The target was a DUF5133 domain-containing protein from Streptomyces, possibly just one domain of it: MLIPHPAILRGLVEEYEALMAHKGDGPDAGRRRELRVQDLAYTLCVSTGTREVEKALARARDLLTAAREPAGVA

The starting binder was a nanobody, numbered here sequentially along its chain: QVQLQESGGGLVQAGGSLRLSCAASGSLSKFFEVGWYRQAPGKLRELVAAITSGHGPNYADSVKGRFTISRDNAKNTVYLQMNSLKAEDTAVYYCNAKSFRDYRIYDYWGQGTQVTVSS

Computed backbone of the complex, before any changes:
Amino acid sequence: MLIPHPAILRGLVEEYEALMAHKGDGPDAGRRRELRVQDLAYTLCVSTGTREVEKALARARDLLTAAREPAGVA
Amino acid sequence: QVQLQESGGGLVQAGGSLRLSCAASGSLSKFFEVGWYRQAPGKLRELVAAITSGHGPNYADSVKGRFTISRDNAKNTVYLQMNSLKAEDTAVYYCNAKSFRDYRIYDYWGQGTQVTVSS
């Protein structure tokens, strides 16, 4: 299994969180948002080897934390 | 299967308050979003308020400052405190919860509770 580059994984998490923070107005906004949630949650689950989006987010954040540790810190 | 049961609806005078409750048959922690929708006769169902996981509540413009959504994870219950009620708030109010599991969004709805605001 290929683990995504941290920059790609960070982008996925950030886009998902932005989508969760904002609900659009108007008759089509809910449908477009739901389709976007489906796509992002699917990609997060596949990228992290999980089947639940909350577990995918937790794993993604752990992976991103590990990738950000400064060199020379034990 | 998750079941959602609303309660707390009824008849109230304009300016009054009601608190709606939505009891879930399972843990609220599995939902990425919980919320309240309403539908008045002859109108489309509309979002009233929602809590999205990891974020604060969102409200329809028509209810901001008057309604407050909250959740109690220990009781698996979502609340809608409705203050300063107006005739235009008259509707059936529906509890909604959304989860993503096994590569699908699951969308759960309660049966609804009637709120009637008399002027």

The site was mostly helical. Target M20, V37, A41, Y42, C45 and V53 offered nonpolar surface, among the acidic E17, E34 and E54 and the basic K23, R33, R51 and R61. Nothing was assayed; all structures and effects on binding were model predictions. Each trial edited the parent, the best design up to that point.

Trial 1 combined G54→R in CDR2 with F100→Y in CDR3. G54 had no stable contact, while F100 lay against target Q38, A41, Y42, C45 and V53. Predicted engagement intensified, and the variant became the parent. R54 formed a salt bridge with target E17, despite lying against the like-charged R61. Y100 kept most of the ring's packing and added a hydrogen bond to the target's Y42 backbone. Either polar gain could have helped.

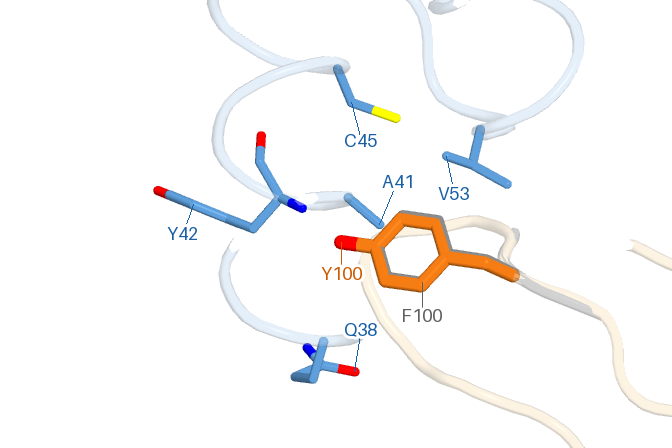
F100→Y beside target Q38, A41, Y42, C45 and V53, with the old side chain gray, the new one orange and target residues blue. In every panel, a dashed line is a polar contact in that particular model; the text counts only contacts that most of the models share.

Trial 2 made Y103→F in CDR3, where the ring rested on target Y42 and C45 and the backbone hydrogen-bonded to Q38. Computed affinity turned out about the same, so the parent stayed. F103 kept those contacts and also touched target R51, suggesting that the hydroxyl contributed little.

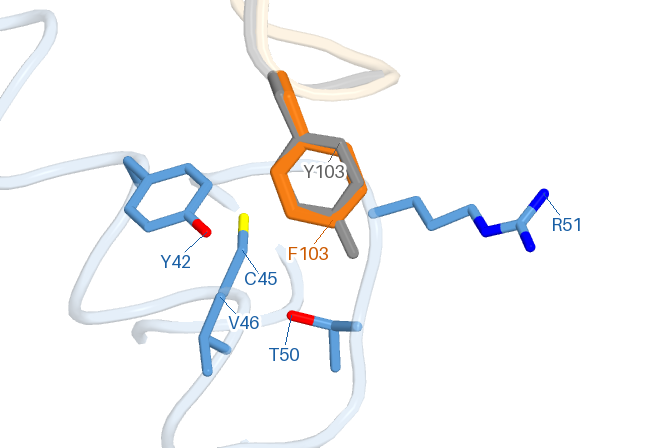
Y103→F beside target Y42, C45, V46, T50 and R51.

Trial 3 paired F31→L in CDR1 with D107→S in CDR3. F31 only grazed target E54, and D107 sat near the like-charged E34. Modelled engagement fell far below the parent's, with no reliable placement on the target. The old contacts did not explain so large a loss.

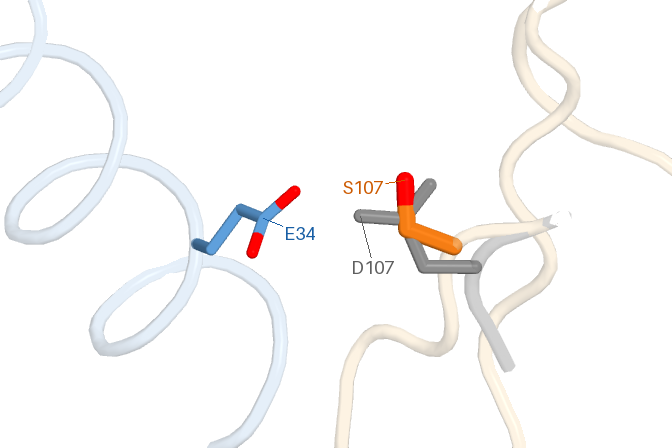
D107→S near target E34, with the variant overlaid on the earlier design's pose.

Trial 4 made E33→P in CDR1 and Y103→W. Binder E33 formed salt bridges with target K23 and R33, and Y103 lay on Y42 and C45. For predicted binding, the pair was severely detrimental, and no convincing complex emerged. Proline removed the charge and may have distorted the loop, while tryptophan may have been too bulky.

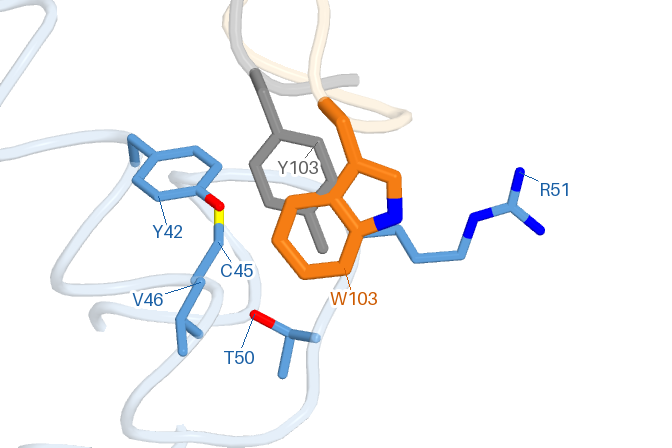
Y103→W beside target Y42, C45, V46, T50 and R51.

Trial 5 introduced S53→D in CDR2 and I105→F in CDR3. S53 hydrogen-bonded to target E54, and I105 fitted against E34, V37 and Q38. With both in the parent, predicted binding was greatly weakened and the docking became uncertain. An aspartate facing a glutamate could have been repelled, or the larger ring could have crowded the helix.

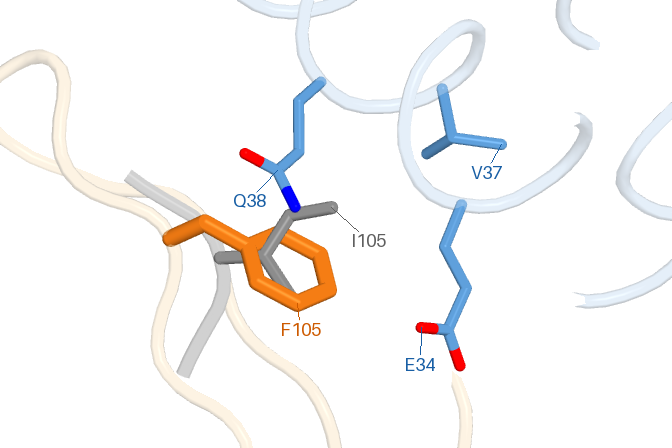
I105→F beside target E34, V37 and Q38.

Trial 6 made D107→H alone, replacing the carboxylate near target E34. Engagement was predicted to strengthen, and this became the parent. H107 hydrogen-bonded to E34, so a repulsion had probably become an attraction. That apparently outweighed the loss of binder E33 and A50 packing against target K23, and of binder T52's hydrogen bond to the target's M20 backbone.

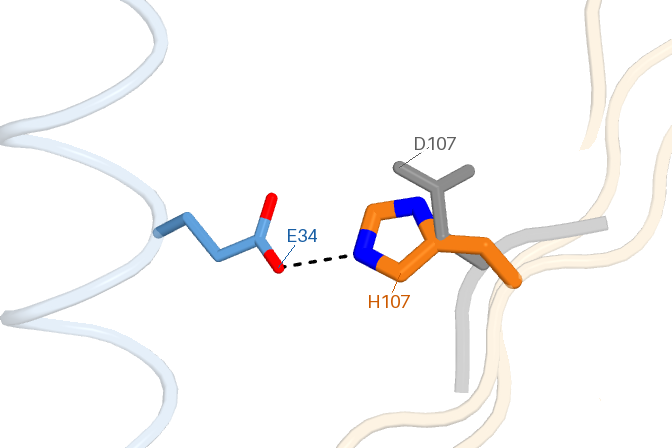
D107→H beside target E34.

Trial 7 combined D102→P with Y103→Q in CDR3. D102 held target R51 through a salt bridge and a backbone-to-backbone hydrogen bond, and Y103 covered Y42 and C45. Computed affinity turned out far lower, with no dependable binding mode. Proline has neither a charge nor a backbone NH, and glutamine has no ring, so either edit could have loosened the loop's hold.

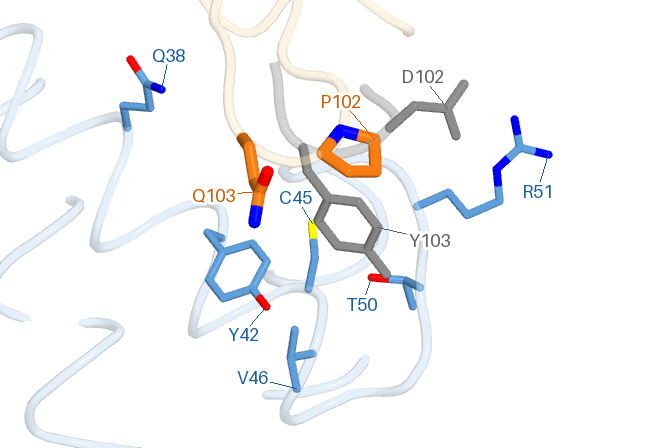
D102→P and Y103→Q beside target Q38, Y42, C45, V46, T50 and R51.

Trial 8 repeated Y103→F, now alongside H107, with the tyrosine still on target Y42 and C45. Modelled engagement was comparable to the parent's, and the edit was not kept. F103 preserved the packing and the backbone bond to target Q38, so the hydroxyl again looked dispensable.

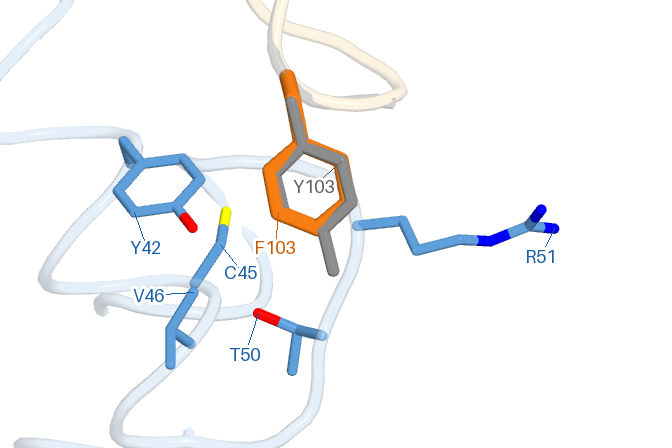
Y103→F against target Y42, C45, V46, T50 and R51.

Trial 9 made F31→L alone, at the residue that brushed target E54. For predicted binding it was detrimental, and the parent stood. L31 made no lasting contact, although binder T52 regained its bond to the target's M20 backbone. The contacts explained little; perhaps the ring supported the shape of CDR1. This edit may therefore have accounted for part of the loss in trial 3.

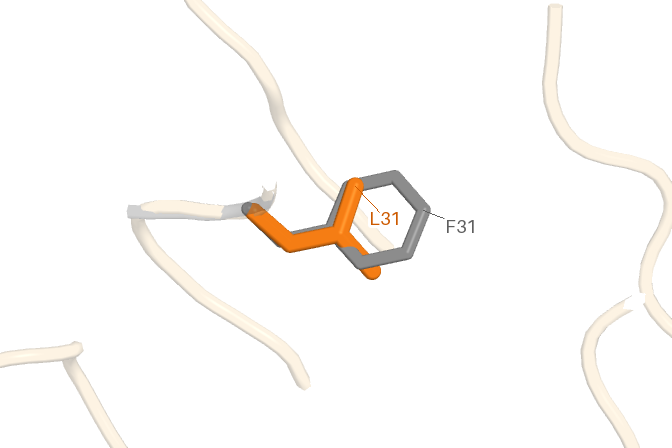
F31→L, with no target residue close enough to draw.

Trial 10 introduced F32→S in CDR1 and H55→G in CDR2. F32 sat against target M20, V37 and V53, while H55 touched M20 and A21 and hydrogen-bonded to the E17 backbone. Predicted binding was greatly weakened, and the model could not place the binder with confidence. Shrinking both side chains probably left the nonpolar surface around target M20 uncovered.

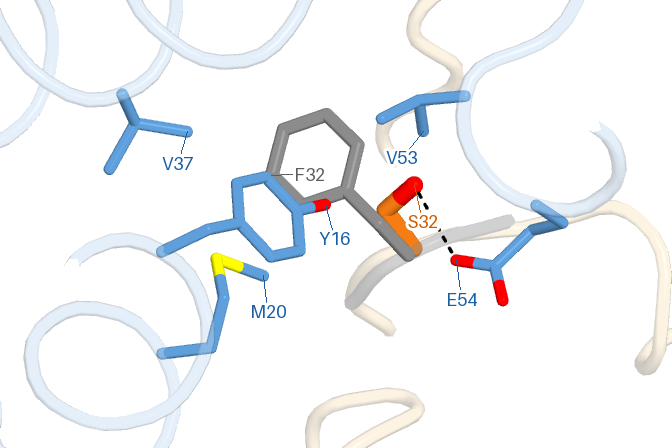
F32→S beside target Y16, M20, V37, V53 and E54.

Trial 11 made S29→T in CDR1, where the serine had only marginal contact with target E54. Predicted engagement held steady, and the parent was retained. T29 was just as peripheral, so its extra methyl presumably had little to meet.

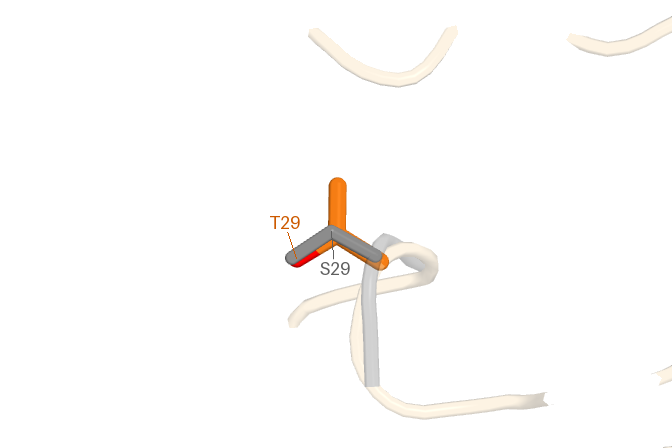
S29→T, with no target residue near enough to show.

Trial 12 paired Y100→F with Y103→F. Y100 lay among target Q38, A41, C45 and V53 and bonded to the Y42 backbone, while Y103 rested on Y42 and C45. Computed affinity turned out lower, so both tyrosines stayed. The rings still packed, but F100 lacked the hydrogen bond to target Y42. Since Y103→F alone had been neutral in this parent, the Y100 hydroxyl was the likely difference.

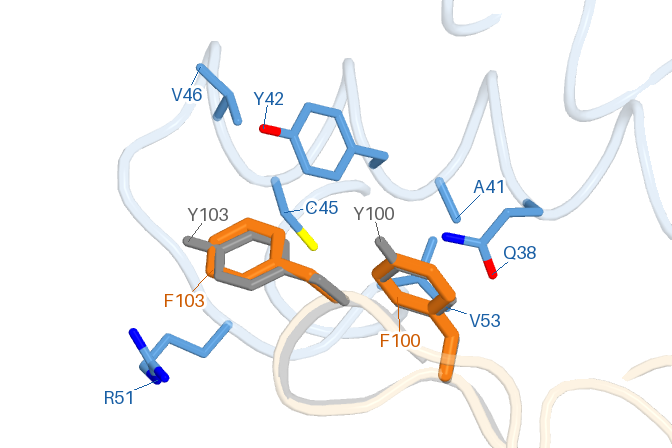
Y100→F and Y103→F beside target Q38, A41, Y42, C45, V46, R51 and V53.

Trial 13 combined E33→T with T52→D in CDR2. Binder E33 paired with target K23 and R33, and T52 leaned on M20. Modelled engagement was sharply reduced relative to the parent. T33 only skimmed target M20, K23 and R33, while D52 still touched M20. Losing the salt bridges and setting a charge against methionine were both plausible costs.

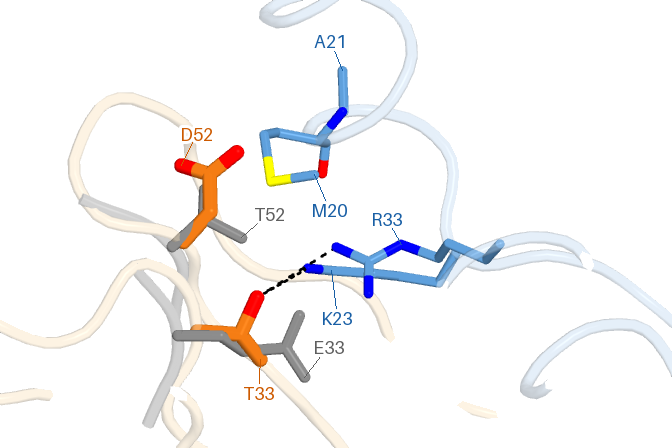
E33→T and T52→D beside target M20, A21, K23 and R33.

Trial 14 made N58→Q in CDR2 and K98→H in CDR3. N58 touched target K23, and K98, salt-bridged to target E34 in the starting design, no longer had a consistent partner. For predicted binding the pair was strongly detrimental, leaving no trustworthy pose. Such sparse contacts did not account for the drop.

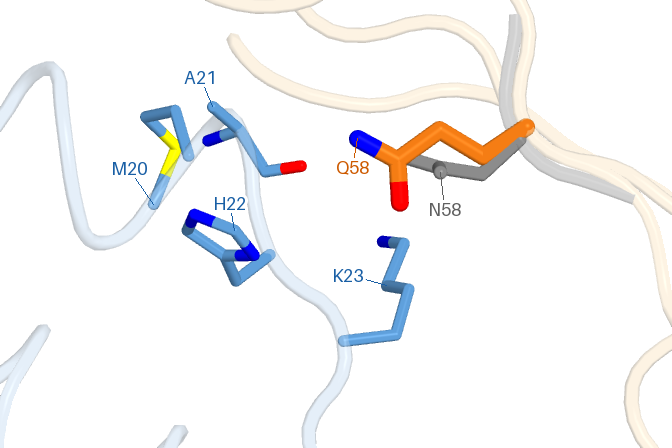
N58→Q near target M20, A21, H22 and K23, with the variant overlaid on the earlier design's pose.

Trial 15 introduced F32→Y and H55→V. F32 contacted target M20, V37 and V53, and H55 met M20, A21 and the E17 backbone. Predicted binding improved, and both edits were carried forward. Y32 kept target V37 and V53 but left M20, while V55 gave up the hydrogen bond and packed against E17, M20 and A21. Binder R54 gained contact with target L57, and H107 added packing against E34, though binder K64 came near the like-charged target K23. A snugger fit may explain the gain, but neither edit was tested alone.

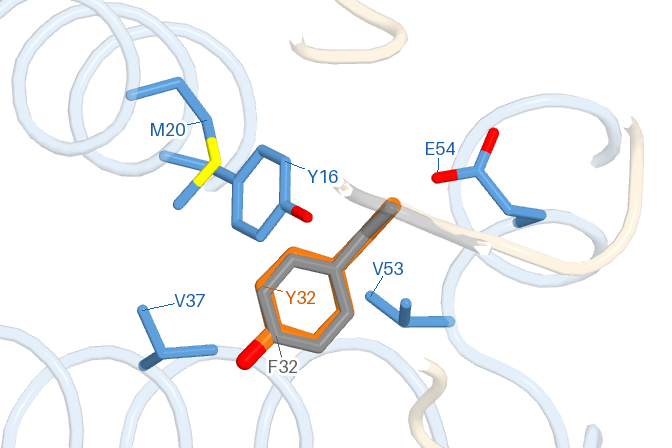
F32→Y beside target Y16, M20, V37, V53 and E54.

Trial 16 made G56→S in CDR2, at a glycine with no persistent target contact. Engagement was predicted to remain steady, and the parent stayed. S56 found no partner either, as would be expected just outside the interface.

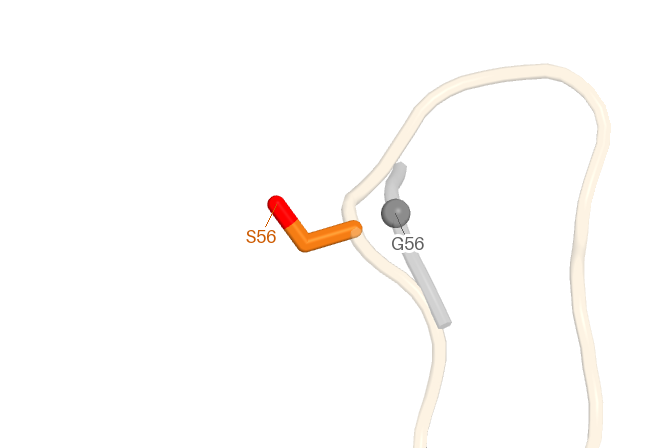
G56→S, with no target residue within drawing range.

Trial 17 paired K30→D in CDR1 with Y103→F. K30 scarcely reached target E54, and Y103 now packed against Y42 while keeping its backbone bond to Q38. Computed affinity turned out essentially unchanged, and neither edit was kept. F103 still lay on target Y42 but lost the Q38 bond. D30 remained at the fringe, probably too far out for the charge reversal to matter.

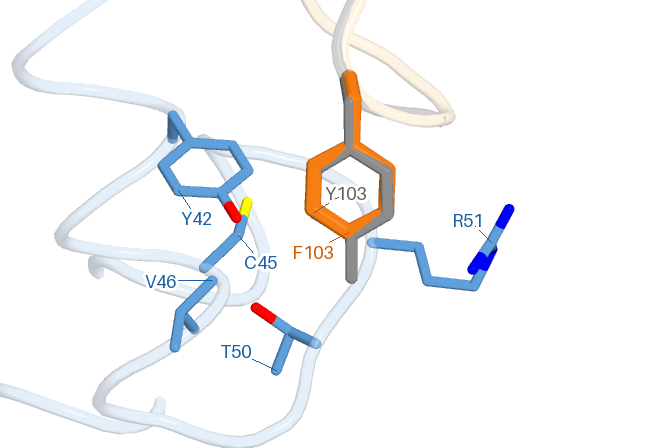
Y103→F next to target Y42, C45, V46, T50 and R51.

Trial 18 combined R54→G with I105→V. R54 lay along target E17 and L57, close to R61, and I105 against E34, V37 and Q38. Modelled engagement was far below the parent's, with no credible docked arrangement. Both edits probably removed useful packing, though the starting design had docked with G54 and their shares could not be separated.

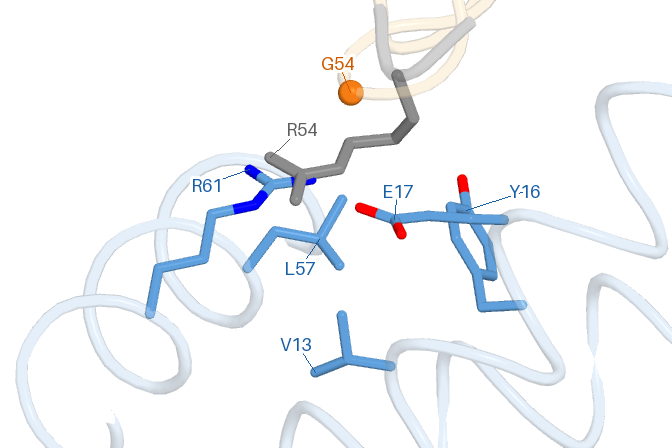
R54→G beside target V13, Y16, E17, L57 and R61.

The best design overall came from trial 15 and carried F32→Y, G54→R, H55→V, F100→Y and D107→H. It was predicted to bind far better than the start, with moderate confidence in the interface.

Its sequence was: QVQLQESGGGLVQAGGSLRLSCAASGSLSKFYEVGWYRQAPGKLRELVAAITSRVGPNYADSVKGRFTISRDNAKNTVYLQMNSLKAEDTAVYYCNAKSYRDYRIYHYWGQGTQVTVSS

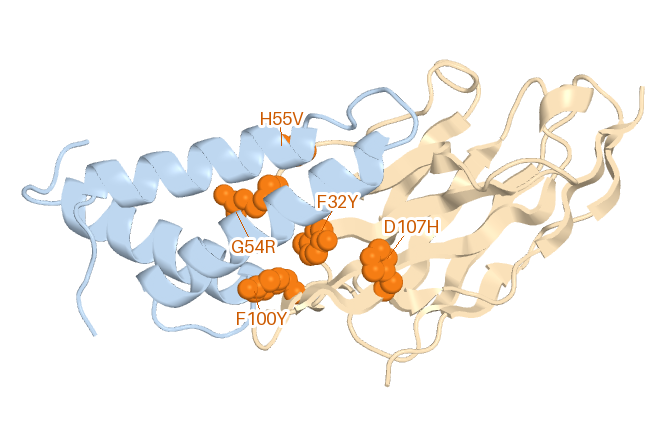
The whole final complex, with the target pale blue, the binder pale orange and side chains that differ from the start as orange spheres.

For this target, the predictions favored a CDR3 with tyrosine at binder position 100, its ring against target A41, C45 and V53 and its hydroxyl available to the Y42 backbone. At binder 103, either tyrosine or phenylalanine served over target Y42. At binder 107, histidine suited target E34 better than an acid did.

On evidence from paired edits only, they also favored an aromatic at binder 32 over target V37 and V53, a long side chain such as arginine at 54 along target E17 and L57, and valine at 55 against target M20 and A21. The best design retained binder E33 and D102 as acidic partners for target R33 and R51, S53 as a donor to target E54, and T52 and I105 for packing.

Binder positions 29, 30 and 56 tolerated the changes tried, but F31 was better kept despite its slight contact. The predictions argued against an acid facing target E34 and, less certainly, against acids at binder 52 or 53, prolines at 33 or 102, and shrinking or overfilling the packed positions.